Client: What is the target?

Consultant: The protein component of a clostridial ribonuclease P, the enzyme that trims precursor tRNA. The site spans helices, strands and loops, with hydrophobic side chains among basic ones.

Client: Here is the target: MSESKHPLALGRKYSLGSNRQHQYVYRKGKSFPGRHLVLIYLKGRDLRLGVSASSKVGNAVVRNRIRRYMREDFRHVKNQLKCGRYILLARTSAPEAGHQALTRDLRAVLERAKLFRDS

And the starting nanobody: QVQLQESGGGSVQAGGSLTLSCAASGYTGEVLASGWFRQAPGKENEGVAAIYELSGMITYADSVKGRFTISRDNAKDTVYLRMNSLKPEDTAIYYCASLYLLGVGSGSKEYWGQGTQVTVSS

The predicted pose of the binder on its target:
Amino acid sequence: MSESKHPLALGRKYSLGSNRQHQYVYRKGKSFPGRHLVLIYLKGRDLRLGVSASSKVGNAVVRNRIRRYMREDFRHVKNQLKCGRYILLARTSAPEAGHQALTRDLRAVLERAKLFRDS
Amino acid sequence: QVQLQESGGGSVQAGGSLTLSCAASGYTGEVLASGWFRQAPGKENEGVAAIYELSGMITYADSVKGRFTISRDNAKDTVYLRMNSLKPEDTAIYYCASLYLLGVGSGSKEYWGQGTQVTVSS
């Protein structure tokens, strides 16, 4: 499910319970840095995605745009990916890099992490 | 190798304040998250506060909300815990932990400090 529809969107203070899955993936997952985003992956039986862009990335308009790019890029490849929990974190360079660079960055980190399934 | 060193612990009366610091040394790389954890005698380790750099999320345990504040100075590679309105129940060994990105393809690693004692007298 896309994070954009959750009433407790990332980037706000929340009770520990509402962000428990996010915190768990941060601590137990494996991190794969790209130039403009970081992937954190935790093996699991379901395919789930969270996207995040902090206030350091930009204002609300910029953050929403960057989150949308990351969700769209992930959607295009999700059927080819191993199951598990994915968190995509925008770095402060993401807005200036643009969507095309984010698309390439996502593919690169997924390939390095060996997260594409064999056919 | 990253080494984390806590400081600022000690004894205070109930209602008092302390600020804990956790300075990192060695090659640290980019930090993803930092946090404070505590262990009181006979209790399990509990998370107290955490700050997640790239997401911007800050979390607190319910027992410390409104009294404790976590912050991070990235230039000094130091995380802080300001503790106000301290209670005897806050007595514990406090540990800092930070999660650092390693090189590409190496993922991340969590490092822990040695702990600093905080004692709150009634």

Consultant: Numbering is sequential along each chain, with no antibody scheme. Substitutions are in the nanobody, and the residues they touch are the target's. Each trial modifies the template, the best design so far. All structures and binding changes are computed, not measured.

Client: The first trial is Y52→T + S55→H + I58→Q + E110→L. What do those residues touch?

Consultant: In CDR2, Y52 rests against Q23 and Y26, S55 grazes Y26 and L89, and I58 has no lasting partner. CDR3's E110 forms a salt bridge with R27. The predicted effect is negative, with no reliable pose. Losing the ring or the charge could be responsible.

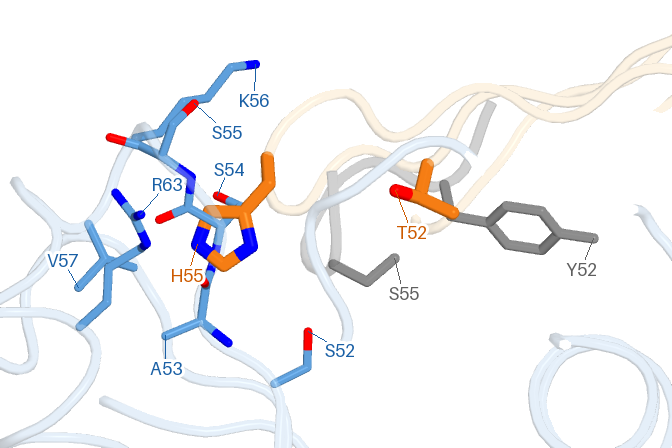
S55→H + Y52→T overlaid on the template's pose near target S54 and K56, with old side chains gray, new ones orange and target residues blue. Only one of the repeated predictions is pictured each time, with dashes for its possible hydrogen bonds; some don't hold up in repeat predictions, and the text doesn't count them.

Client: What about L32→F + S55→A?

Consultant: L32, in CDR1, only brushes Y26 and S31, and S55 is similarly loose. This variant is more likely to bind, by the model, and becomes the template. The nanobody repositions, with F32 against S31, V38, I40 and L89, and A55 against Y26 and L89. Both probably suit this hydrophobic patch.

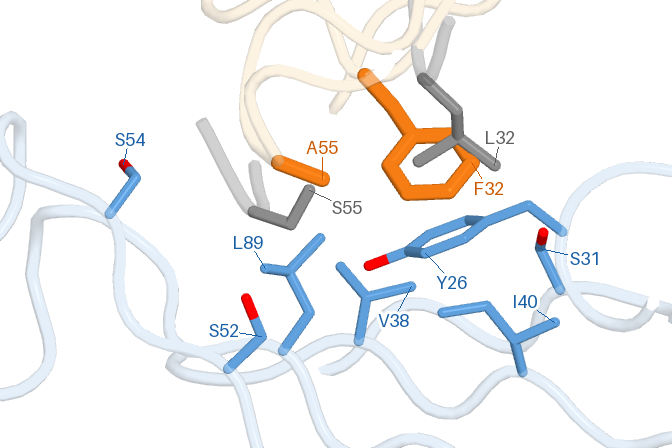
L32→F + S55→A beside target Y26, V38, I40 and L89.

Client: And L101→P + G105→F, in CDR3?

Consultant: L101 lies against P33, V38 and R91, while G105 skims G34, R35 and R91. The pair is computed to be strongly unfavorable, and the placement becomes uncertain. Proline may sacrifice leucine's reach, or phenylalanine may crowd the loop.

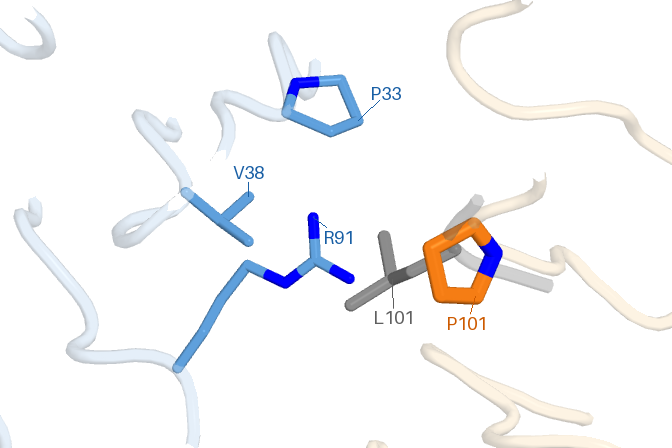
L101→P overlaid on the template's pose near target P33, V38 and R91.

Client: How does F32→L + L99→R + V104→P + G105→E fare?

Consultant: F32 covers the hydrophobic patch, L99 has no stable partner in this pose, and V104 and G105 graze R35. The predicted effect is positive, so all four enter the template. The nanobody resettles: L32 meets Y26 with a backbone hydrogen bond, and R99 bonds to the backbone of Y26 and R27. P104's backbone bonds to R112, which also forms a salt bridge with E105. These polar links plausibly help, though none is isolated.

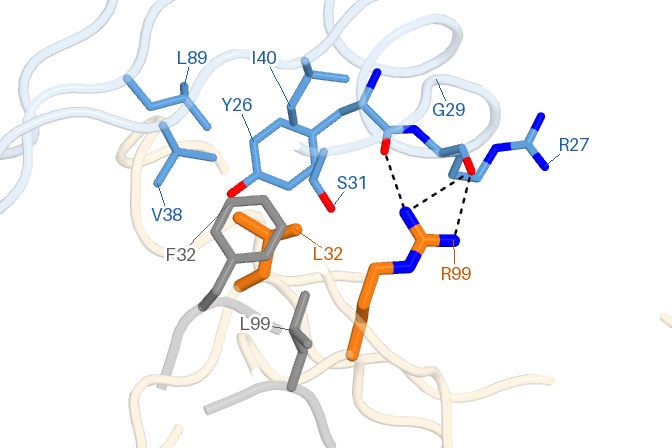
F32→L + L99→R near target Y26, R27 and V38.

Client: What happens with L32→G + G107→A?

Consultant: L32 holds Y26, and CDR3's G107 lightly touches S31 and P33. By the model, this variant is much less likely to bind, and it has no dependable pose. Glycine removes a hydrophobic side chain, while alanine may restrict a turn that needs glycine's freedom.

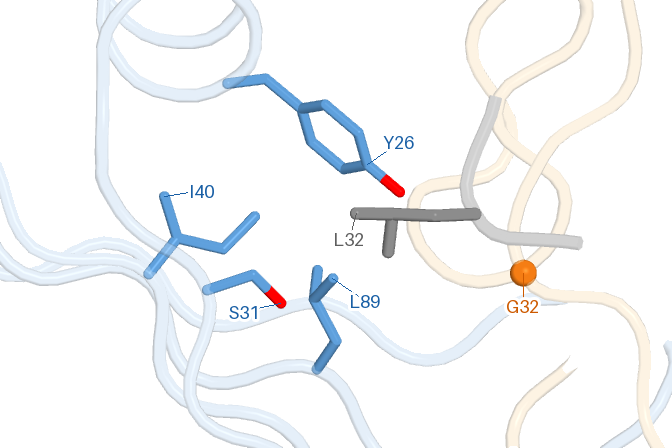
L32→G near target Y26, S31, I40 and L89.

Client: And E30→R + L101→A?

Consultant: CDR1's E30 forms a salt bridge with R91, and L101 covers P33 and V38. The predicted effect is strongly negative, with the pose unresolved. Arginine would face a like charge, and alanine would leave hydrophobic surface bare, so either could explain it.

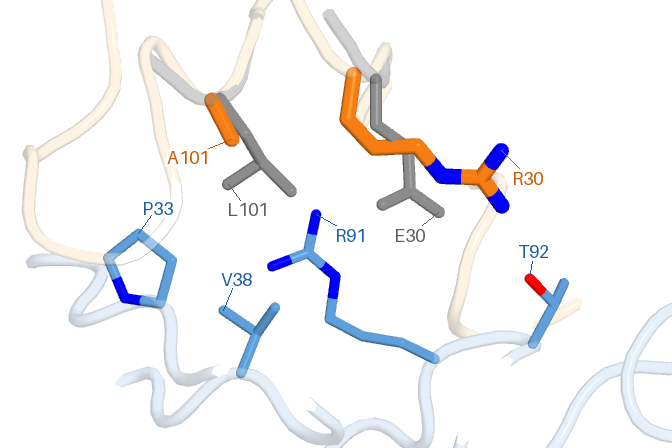
E30→R + L101→A overlaid on the template's pose near target P33, V38 and R91.

Client: What of Y52→P + L54→R + E105→N + S108→N?

Consultant: Y52 touches Q23, Y26 and R27, L54 sits against V38 and L89, E105 pairs with R112, and S108 hydrogen-bonds to S31. The set is computed to be highly unfavorable, and no trustworthy pose emerges. Putting arginine into a hydrophobic spot on a basic target is one suspect among several.

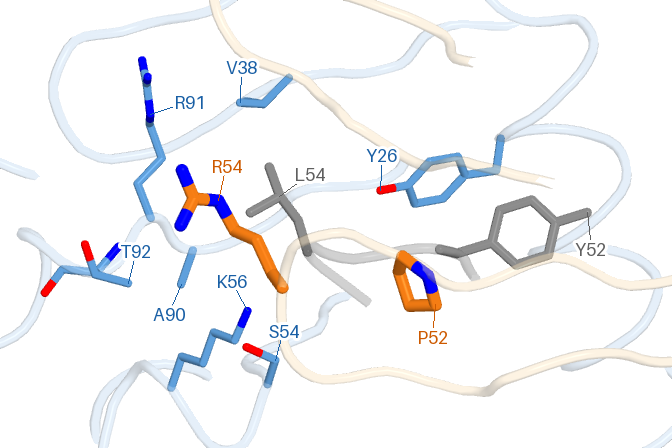
L54→R + Y52→P overlaid on the template's pose near target Y26, V38 and R91.

Client: How about T59→S + R99→G?

Consultant: CDR2's T59 leans on Q23, and R99 bonds to the backbone of Y26 and R27. The variant is less likely to bind, by the model. S59 only skims Q23, G99 loses hold, and the salt bridge from nanobody E53 to K56 disappears. Losing arginine's hydrogen bonds is a plausible cause.

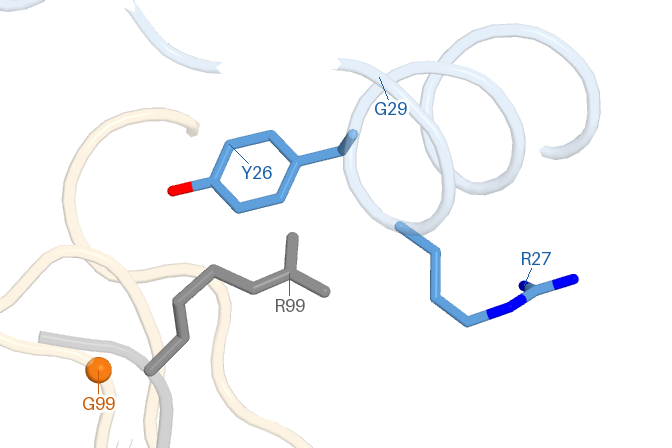
R99→G near target Y26, R27 and G29.

Client: And Y52→H + P104→F?

Consultant: Y52 hydrogen-bonds to Q23 and contacts Y26 and R27, while P104's backbone bonds to R112. The predicted effect is large and negative. H52 keeps only Y26, and F104 merely grazes P33 and R112. Histidine may be too short, and proline may have been shaping the loop.

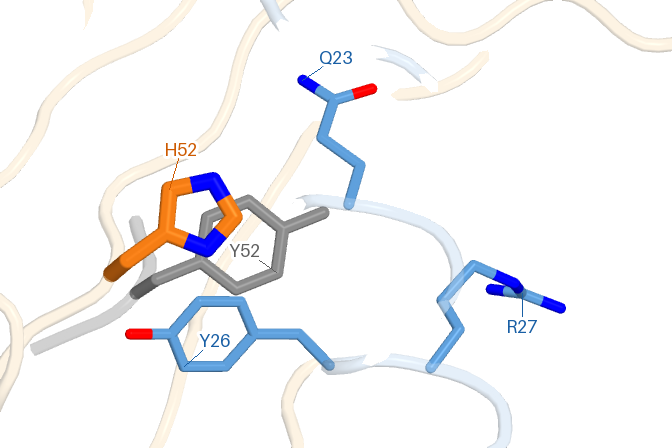
Y52→H beside target Q23, Y26 and R27.

Client: What does P104→I + G107→S do?

Consultant: P104 has that bond to R112, and G107 brushes S31 and P33. This is computed to be unfavorable. I104 finds no lasting contact, S107 skims S31, and nanobody S108 loses its bond to S31. Replacing proline and glycine probably alters the loop's shape.

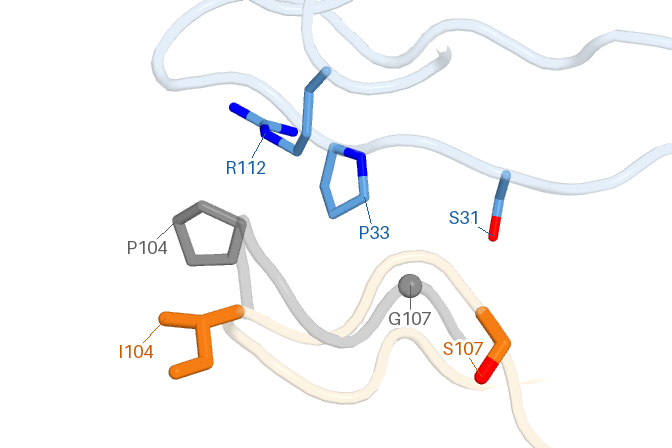
P104→I + G107→S near target S31, P33 and R112.

Client: And G29→S + T59→S?

Consultant: G29, in CDR1, has no regular partner, and T59 leans on Q23. The model makes this variant more likely to bind, and it becomes the template. S29 still has no partner, S59 grazes Q23, and nanobody P104 now rests against R112. The contacts don't clearly explain the gain. Since T59→S appears here too, R99→G looks the likelier liability in their earlier pairing.

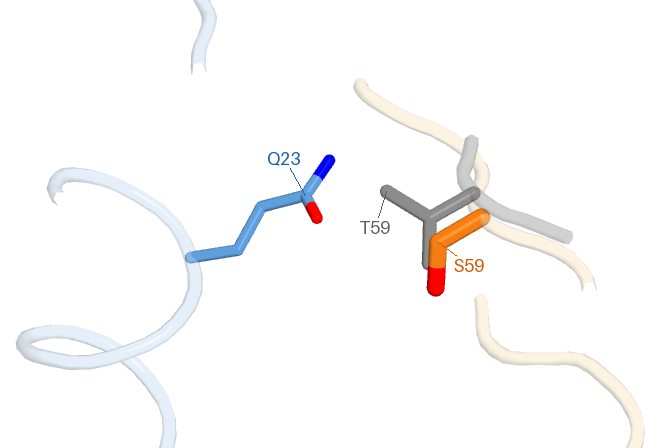
T59→S beside target Q23.

Client: What about E53→D + L101→V?

Consultant: CDR2's E53 forms a salt bridge with K56, and L101 spans P33 and V38. The predicted effect is negative. D53 loses the bridge, and V101 keeps only P33. Each retains its chemistry but is a carbon shorter, suggesting that reach matters.

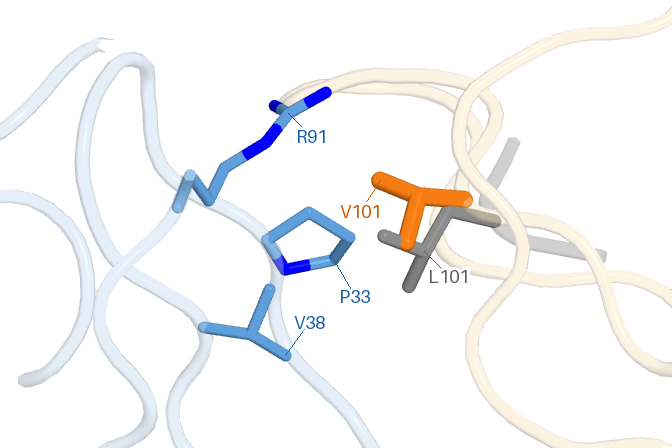
L101→V near target P33, V38 and R91.

Client: How does A55→L + G107→P fare?

Consultant: A55 sits against Y26, and G107 lightly meets S31 and P33. The variant is far less likely to bind, by the model. L55 reaches H22, Q23, Y26 and L89, and P107 meets K30, but nanobody S108's bond to S31 goes. Crowding or a distorted loop may outweigh the added contact.

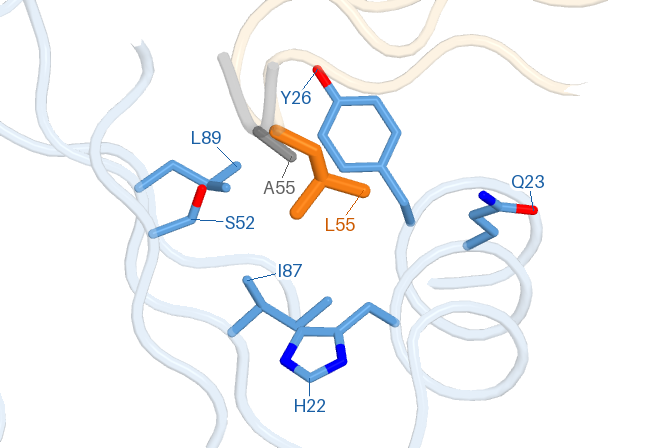
A55→L among target H22, Q23, Y26 and L89.

Client: And E53→F + G107→W?

Consultant: E53 pairs with K56, and G107 skims S31 and P33. The pair is computed to be very unfavorable. F53 cannot form the salt bridge. W107 contacts target K30 and F32, but nanobody L101 loses V38 and P104 loses R112, perhaps because the bulky ring displaces CDR3.

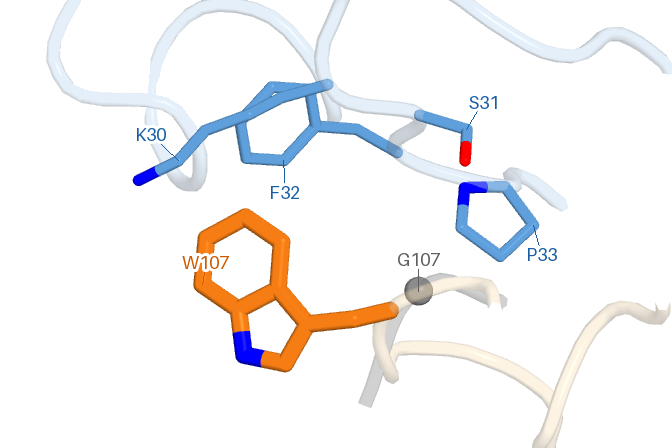
G107→W near target K30, S31, F32 and P33.

Client: What happens with Y52→L + S108→G?

Consultant: Y52 lies against Q23 and Y26, and S108 hydrogen-bonds to S31. The predicted effect is sharply negative. L52 keeps both partners and G108 bonds to S31 through its backbone, though the nanobody moves and its M57 loses Q23. The contacts explain little of so large a drop.

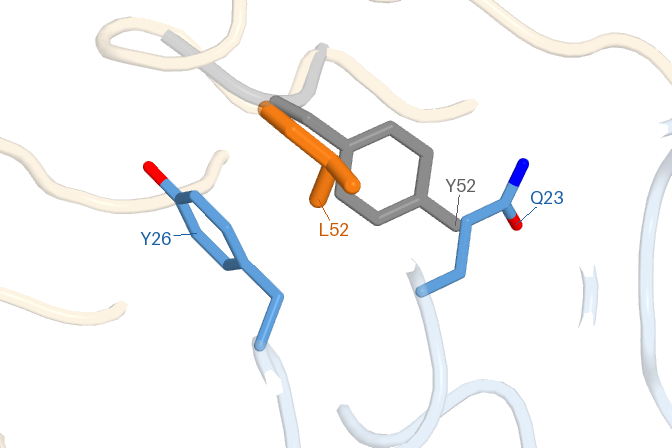
Y52→L beside target Q23 and Y26, with the template overlaid on the new pose.

Client: And M57→V + P104→N?

Consultant: CDR2's M57 reaches H22 and Q23, and P104 rests against R112. By the model, this variant is much less likely to bind. V57 loses its grip. N104 hydrogen-bonds to R91 and, through its backbone, R112, but nanobody L101 leaves P33. The new bonds apparently cannot offset the lost packing.

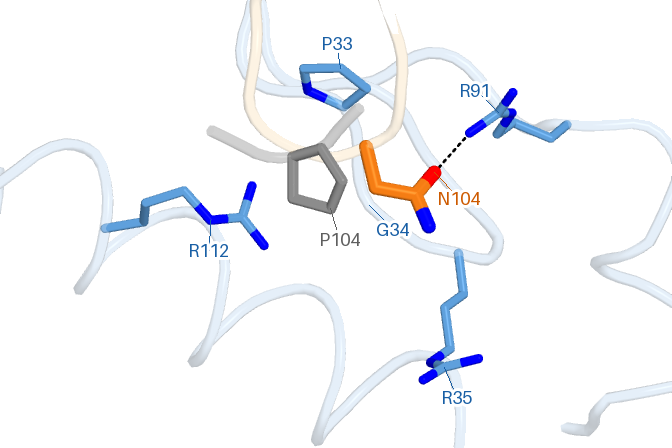
P104→N near target P33, R91 and R112.

Client: Which design is best overall?

Consultant: The template carrying G29→S + S55→A + T59→S + L99→R + V104→P + G105→E. It is far more likely to bind than the start, by the model, and its predicted interface is confident: QVQLQESGGGSVQAGGSLTLSCAASGYTSEVLASGWFRQAPGKENEGVAAIYELAGMISYADSVKGRFTISRDNAKDTVYLRMNSLKPEDTAIYYCASRYLLGPESGSKEYWGQGTQVTVSS

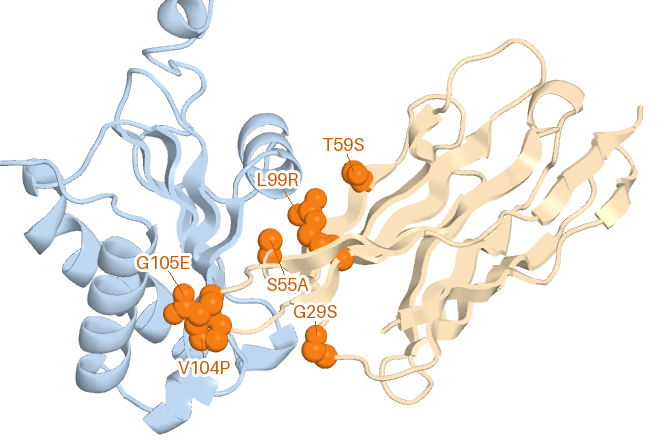
The final complex, with the target pale blue, the nanobody pale orange and side chains differing from the start as orange spheres.

Client: So what does this target want from a binder?

Consultant: The predictions favor surrounding target Y26 with nanobody L32, aromatic Y52 and small A55, while R99 bonds to the target backbone there. They favor hydrophobic side chains with enough reach: L54 on V38 and L89, L101 on P33 and V38, and M57 on H22 and Q23. Glutamates at nanobody positions 30 and 53 complement target R91 and K56. In CDR3, they favor P104 against R112, glycine at 107, and S108 bonding to S31.

They argue against shortening those contact residues, adding positive charge at nanobody position 30 or 54, adding bulk at 55, or replacing P104 or G107. Because the substitutions come in groups, each single-position preference remains an inference.